User: An aspartate sits in a loop amid the helices of this site on an ArsR family transcriptional regulator from Eubacteriales. How does a 91-residue minibinder meet it?

Target: MPVFQPPGTINAQTHLPNEDLTLELADFYKVFGDCSRLRILFTLLDNELYVNEIAEILGMSQSAVSHQLRILRQHKLVKVKKEGKTSIYSLGDDHVYRILTQGLEHLSH

Starting binder: DSEFIDILLWLLRSSKVMFRRRSSKKGYDKQKYLIRIFYRIFKKRGAPEEALEILERLYELVDSAPRSSKEELNEKVREIERIIKKLEEEQ

In silico complex, binder last:
Amino acid sequence: MPVFQPPGTINAQTHLPNEDLTLELADFYKVFGDCSRLRILFTLLDNELYVNEIAEILGMSQSAVSHQLRILRQHKLVKVKKEGKTSIYSLGDDHVYRILTQGLEHLSH
Amino acid sequence: DSEFIDILLWLLRSSKVMFRRRSSKKGYDKQKYLIRIFYRIFKKRGAPEEALEILERLYELVDSAPRSSKEELNEKVREIERIIKKLEEEQ
Repeated sequence: MPVFQPPGTINAQTHLPNEDLTLELADFYKVFGDCSRLRILFTLLDNELYVNEIAEILGMSQSAVSHQLRILRQHKLVKVKKEGKTSIYSLGDDHVYRILTQGLEHLSH
Repeated sequence: DSEFIDILLWLLRSSKVMFRRRSSKKGYDKQKYLIRIFYRIFKKRGAPEEALEILERLYELVDSAPRSSKEELNEKVREIERIIKKLEEEQ
């Protein structure tokens, strides 16, 4: 006799969607919840930029910008590609763009 | 007033980079969308008319950028630089 198991049964997973995923999501949003990091992300909404350009736009030092970009890249909120001898930065993907603009849209209403 | 000036400076400076680099049409379209969002935020927060006029002018400069020659983009950069200088003097 075959052993019947209902499809979609998840072992002990009555806790899974809340606890670990919620902590990961909370950590993700904490990266957004920093004014300096938000300012950098906003510069990248409509541009791919070098570090010196981000620094110029924000009135920050290049070392301060580079530090924040490293954090943002670690969390995949930005990506980098080689452009000749330097690196150019952009938003990590389209959903990062959407999160930022939806927040601004909310504040606009 | 300082918050509006900071946002204006950021938008002006990012647009200046776009003109110097001759950004893509998609990049200019995203910048126009962003300017419209901040226009609504400025209106909601009672920004001075002069700040709204700067956003309207910047929108026009970005809107025409895909069709602009290199010389026309350089003229846009110079106009932006004059606006930036004026705003920086107000801080």

Reply: That aspartate, D46, touches both of the binder's first two helices. The first also covers the target's F42 and I57 and pairs basic side chains with its E53 and E56. The second crosses the target's L45 and follows the stretch from Y97 to H109. Every structure and binding effect described here is computed rather than measured.

User: What happens with L to F at position 34 and I to M at position 41?

Reply: The pair is predicted to be deleterious. In the second helix, F34 reaches beyond the target's L45 to F42 and L104, while M41 touches its L107 as well as S108. The wider contact does not explain the loss, and the start remains the running best.

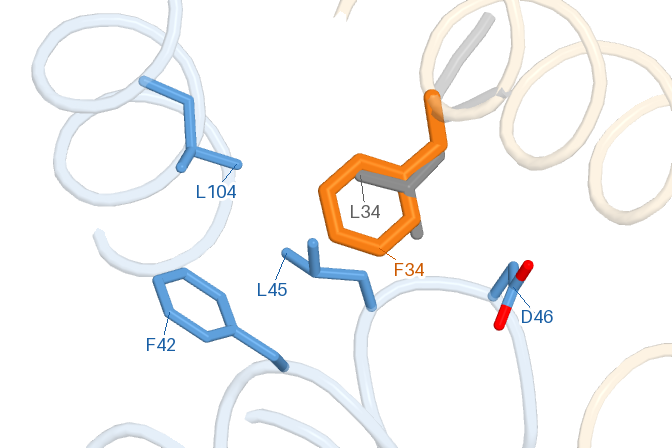
L to F at position 34, with the old side chain gray, the new one orange, and target F42, L45, D46 and L104 blue. These views use one predicted model apiece and draw its polar contacts as dashes; some don't hold up in repeat predictions, and the text doesn't count them.

User: And R to W at position 40?

Reply: Predicted affinity is far lower. The binder's R40 forms a salt bridge with the target's E105, which tryptophan cannot do. That loss is a plausible cause, though the variant has no reliable placement to inspect.

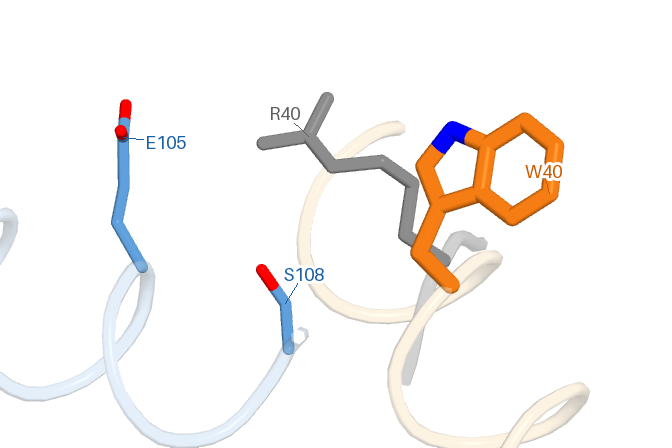
R to W at position 40, with target E105 and S108.

User: What about L to F at position 34 alone?

Reply: It is predicted to diminish binding. The ring again adds the target's F42 and L104 to leucine's contact with L45. This step isolates the substitution, suggesting that leucine's shape suits this hydrophobic patch better, even though it touches less.

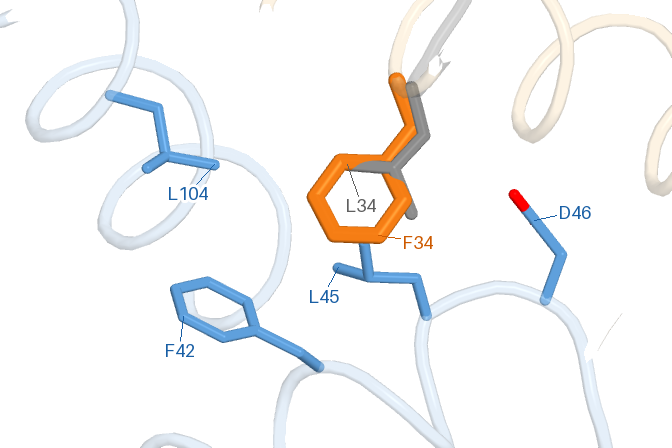
L to F at position 34, with target F42, L45, D46 and L104.

User: R to H at position 21?

Reply: This is predicted to be neutral and is not kept. From the first helix, arginine makes a salt bridge with the target's E53 and a hydrogen bond to its E48 backbone. Histidine offers a hydrogen bond to E53, which appears to suffice.

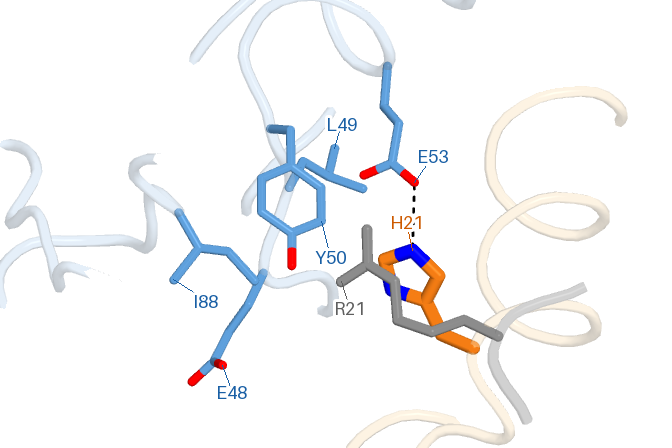
R to H at position 21, with target E48, Y50 and E53.

User: And R to F at position 21?

Reply: That is expected to be a weaker binder. Phenylalanine loses the polar links to the target's E48 and E53, merely grazing the latter. Since histidine is tolerated, hydrogen bonding may matter more here than a full charge.

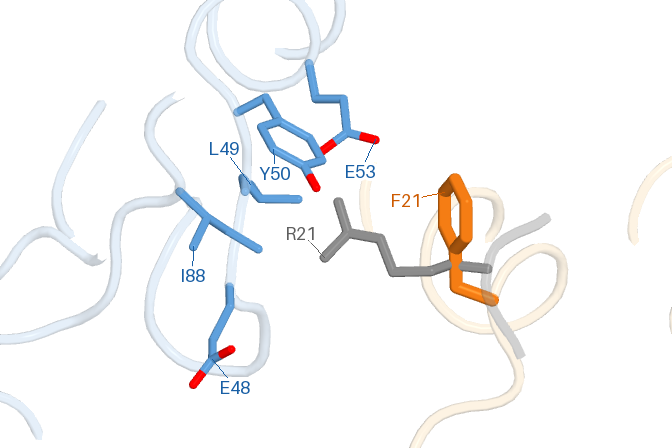
R to F at position 21, with target E48, Y50 and E53.

User: What of R to H at position 13 with R to F at position 40?

Reply: Together they are predicted to be strongly deleterious. Beforehand, R13 rests on the target's I57 and R40 pairs with its E105; afterwards, the arrangement is uncertain. The result echoes the earlier loss of R40, but position 13 may contribute.

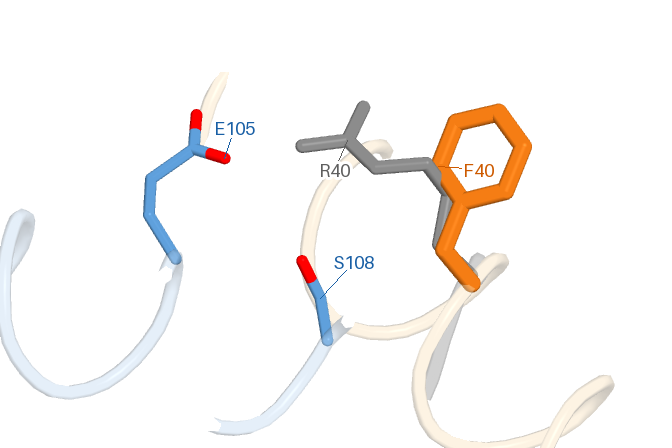
R to F at position 40, with target E105 and S108.

User: F to Y at position 38 with K to Q at position 44?

Reply: Predicted affinity is lower. In the second helix, F38 lies against the target's L104, and K44 hydrogen bonds to the backbone of its L107 and H109. The new contacts cannot be read reliably, so either the added hydroxyl or the lost amine could be responsible.

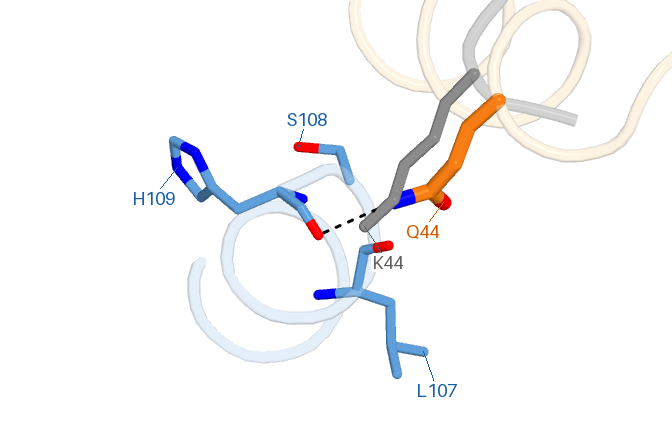
K to Q at position 44, with target L107, S108 and H109.

User: How about K to R at position 30 and I to A at position 41?

Reply: This step is predicted to diminish binding. R30 keeps lysine's contacts with the target's D46 and Y97 and adds a salt bridge to D94. A41 still meets the target's S108, but with less hydrophobic bulk. That may outweigh the new bridge, though neither substitution is isolated.

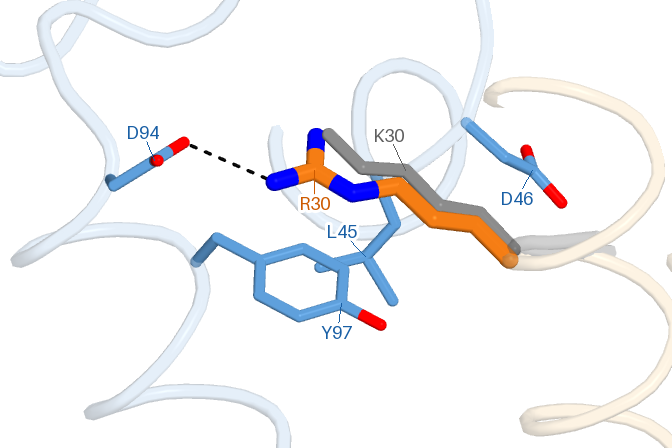
K to R at position 30, with target D46, D94 and Y97.

User: Y to M at position 33 with K to L at position 44?

Reply: A weaker binder is expected. M33 touches the target's Y97 and T101 but loses tyrosine's hydrogen bond to E105. L44 only brushes the target's tail, where lysine bonds to the backbone. Either lost polar link could matter.

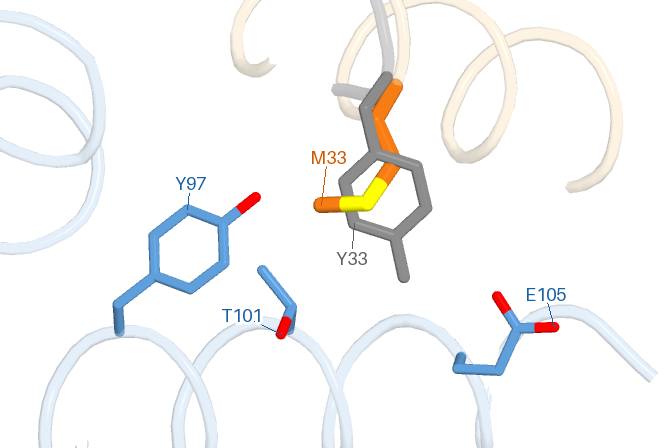
Y to M at position 33, with target Y97, T101 and E105.

User: G to N at position 27?

Reply: This is predicted to be beneficial and becomes the running best. Both residues only skim the target's D46, so the contacts do not explain the gain. Replacing a flexible glycine might steady this end of the second helix.

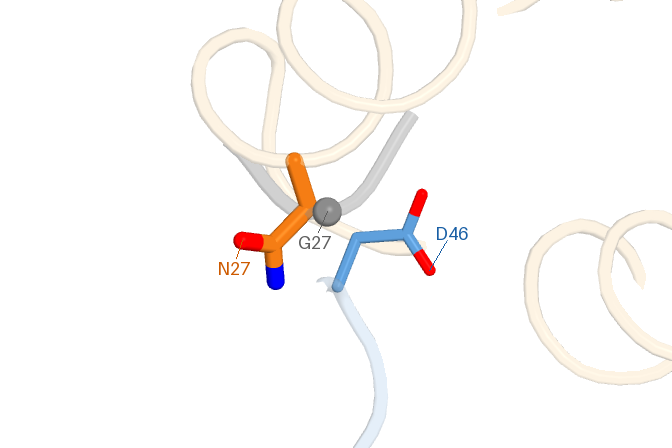
G to N at position 27, with target D46.

User: M to A at position 18 with L to F at position 34?

Reply: Predicted affinity is lower than for the new running best. A18 gives up methionine's packing against the target's D46 and scarcely reaches N47, while F34 again spreads from the target's L45 to F42 and L104. Since F34 is unfavorable alone, alanine's share is unclear.

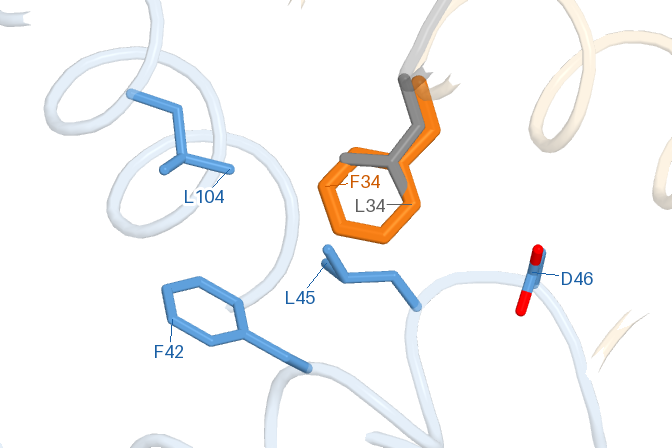
L to F at position 34, with target F42, L45, D46 and L104.

User: I to V at position 80?

Reply: The substitution is predicted to be neutral and is dropped. Neither side chain, in the fourth helix, keeps contact with the target, which probably explains the indifference.

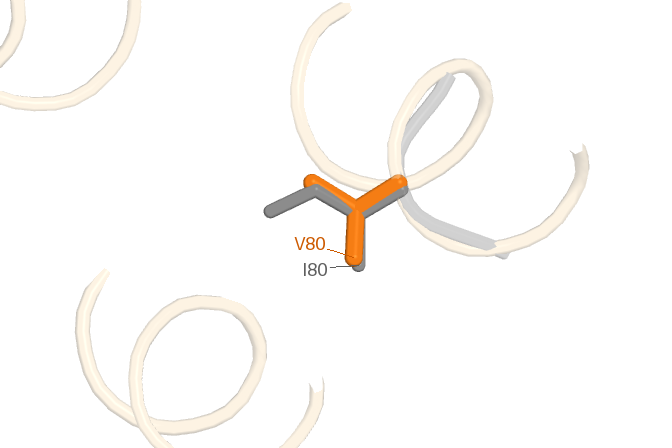
I to V at position 80, with no target residue near enough to draw.

User: And K to R at position 86?

Reply: Predicted affinity is about unchanged, so lysine stays. This fourth-helix position keeps its charge and has no lasting target contact either way. A hydrogen bond appears between the binder's S14 and the target's N47, without evident benefit.

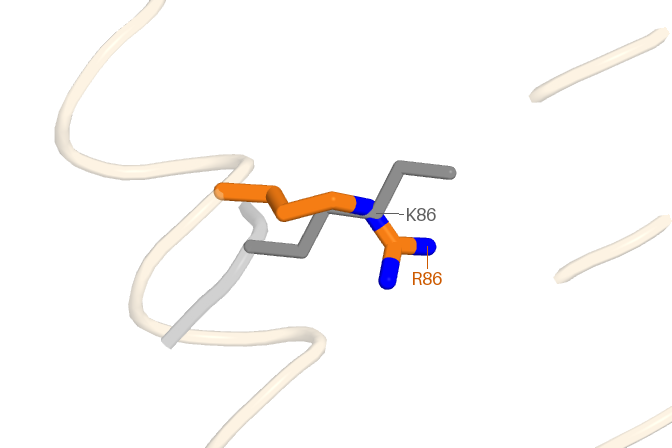
K to R at position 86, with no target residue near enough to draw.

User: What about S to D at position 14?

Reply: It is predicted to be neutral and is not carried forward. In the first helix, aspartate retains serine's backbone hydrogen bond with the target's N47 and adds further bonding there. It also brings negative charge near the target's D46, so the effects may cancel.

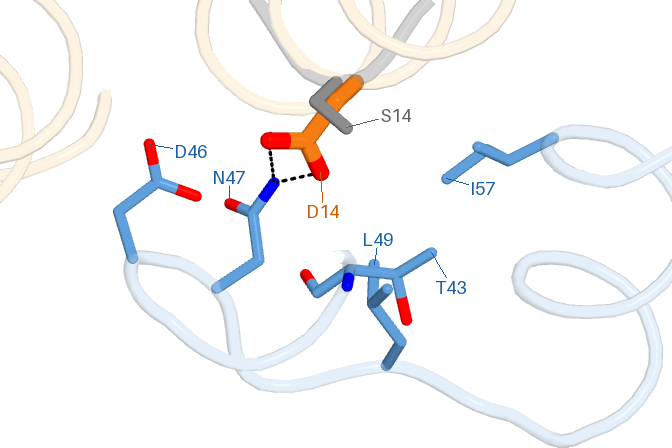
S to D at position 14, with target T43, D46, N47 and I57.

User: S to I at position 14 with K to R at position 16?

Reply: The pair is predicted to boost binding, and both join N27 in the running best. I14 trades the bond with the target's N47 for packing against T43 and I57. R16 forms a salt bridge with the target's E56, which lysine makes at the start but not steadily in the preceding running best. The binder's W10 also leaves the target's I57 and hydrogen bonds to T43. Hydrophobic cover and charge pairing may both help, but the credit cannot be divided.

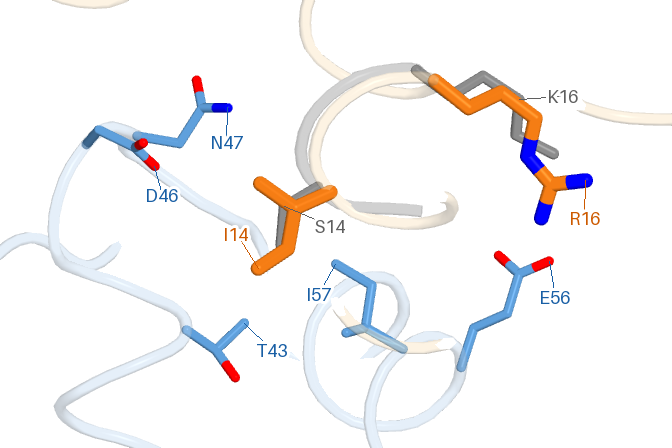
S to I at position 14 and K to R at position 16, with target T43, N47, E56 and I57.

User: M to K at position 18?

Reply: This is predicted to be deleterious. Methionine now lightly touches the target's D46 and N47, whereas lysine hydrogen bonds to the D46 backbone and to N47. The binder's K30 also gains a salt bridge to D46. These gains do not explain the result; perhaps stripping water from lysine costs more than they return.

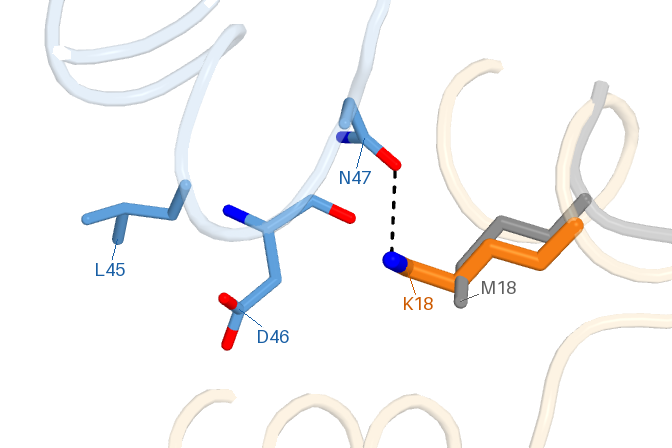
M to K at position 18, with target L45, D46 and N47.

User: L to A at position 34 with K to V at position 44?

Reply: The variant is expected to be a weaker binder. A34 hardly reaches the target's L45, and V44 loses the bonds to the backbone of its L107 and H109. Both side chains seem too short, and valine has no amine to donate hydrogen bonds, but their effects are not separated.

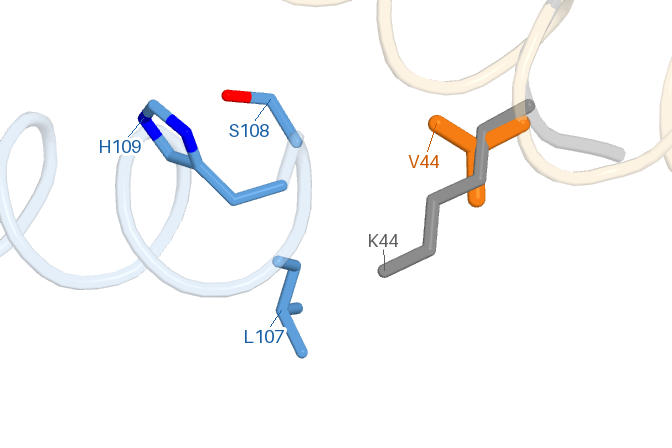
K to V at position 44, with target L107, S108 and H109.

User: Q to H at position 31?

Reply: Predicted affinity is higher, and H31 enters the running best. Both residues sit against the target's D46 from the second helix, but glutamine's hydrogen bond involves backbone, while histidine bonds through its side chain. Its ring may hold a donor well placed for the carboxylate.

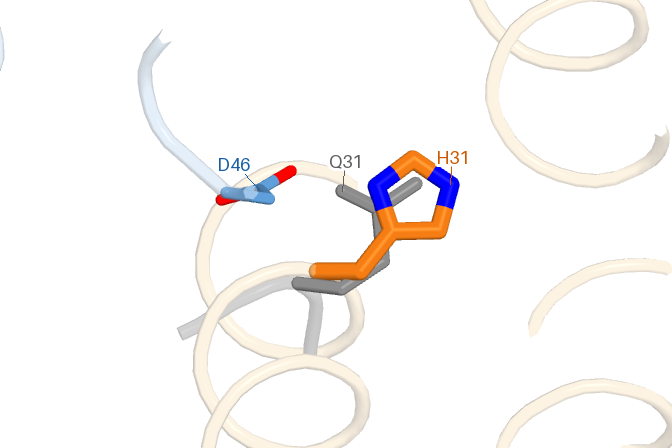
Q to H at position 31, with target D46.

User: N to L at position 27 with L to M at position 34?

Reply: These are predicted to diminish binding greatly. Position 27 rests against the target's D46 before and after, as position 34 does against L45. Elsewhere, the binder's W10 and Y33 lose packing with the target's T43 and E105, respectively. Leucine may be a poor neighbor for a carboxylate, or methionine may shift the fit; the contacts do not settle it.

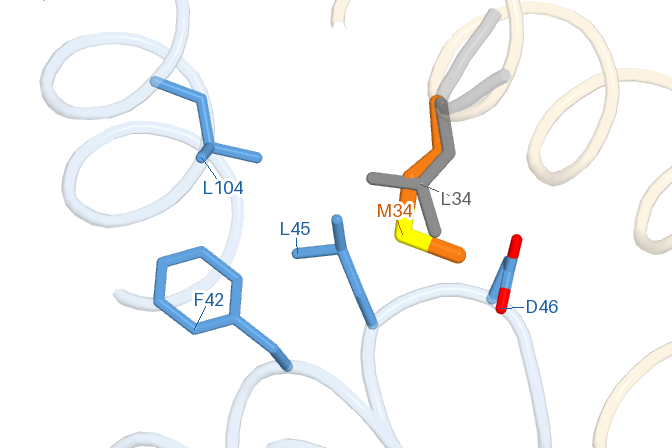
L to M at position 34, with target F42, L45, D46 and L104.

User: Which design comes out best, and what does this target want?

Reply: The overall best is: DSEFIDILLWLLRISRVMFRRRSSKKNYDKHKYLIRIFYRIFKKRGAPEEALEILERLYELVDSAPRSSKEELNEKVREIERIIKKLEEEQ

It carries S to I at position 14, K to R at position 16, G to N at position 27 and Q to H at position 31. Its predicted affinity is far higher than the start's, and its interface is modelled with confidence.

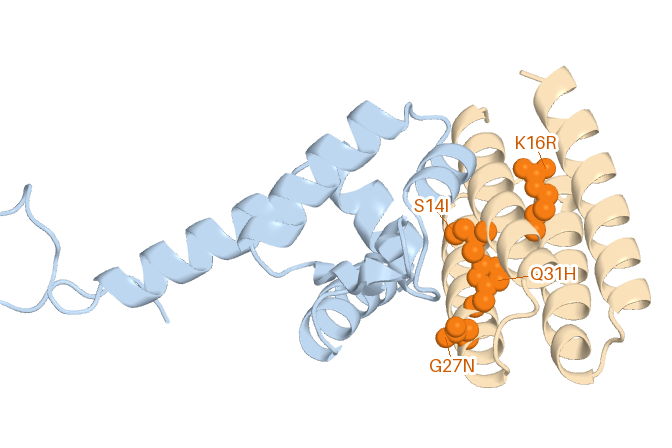
The whole complex, with the target pale blue, the binder pale orange and side chains that differ from the start as orange spheres.

The predictions favor hydrophobic packing edged with basic and polar groups. On the binder's first helix, W10, I14 and V17 cover the target's F42, T43 and I57, while R16 and R20 pair with its E56. Position 21 does best with a hydrogen bond partner for the target's E53.

On the second helix, they favor polar N27 and H31 beside the target's D46, L34 against its L45, and I37 and F38 over its L104. The binder's Y33 and R40 engage the target's E105, and K44 bonds to the backbone of the target's tail.

They disfavor phenylalanine at positions 21 and 34, lysine at 18 and, especially, an aromatic replacement for R40. Replacing K44 also looks risky, although that evidence comes only from paired substitutions. Added contacts alone do not ensure higher predicted affinity.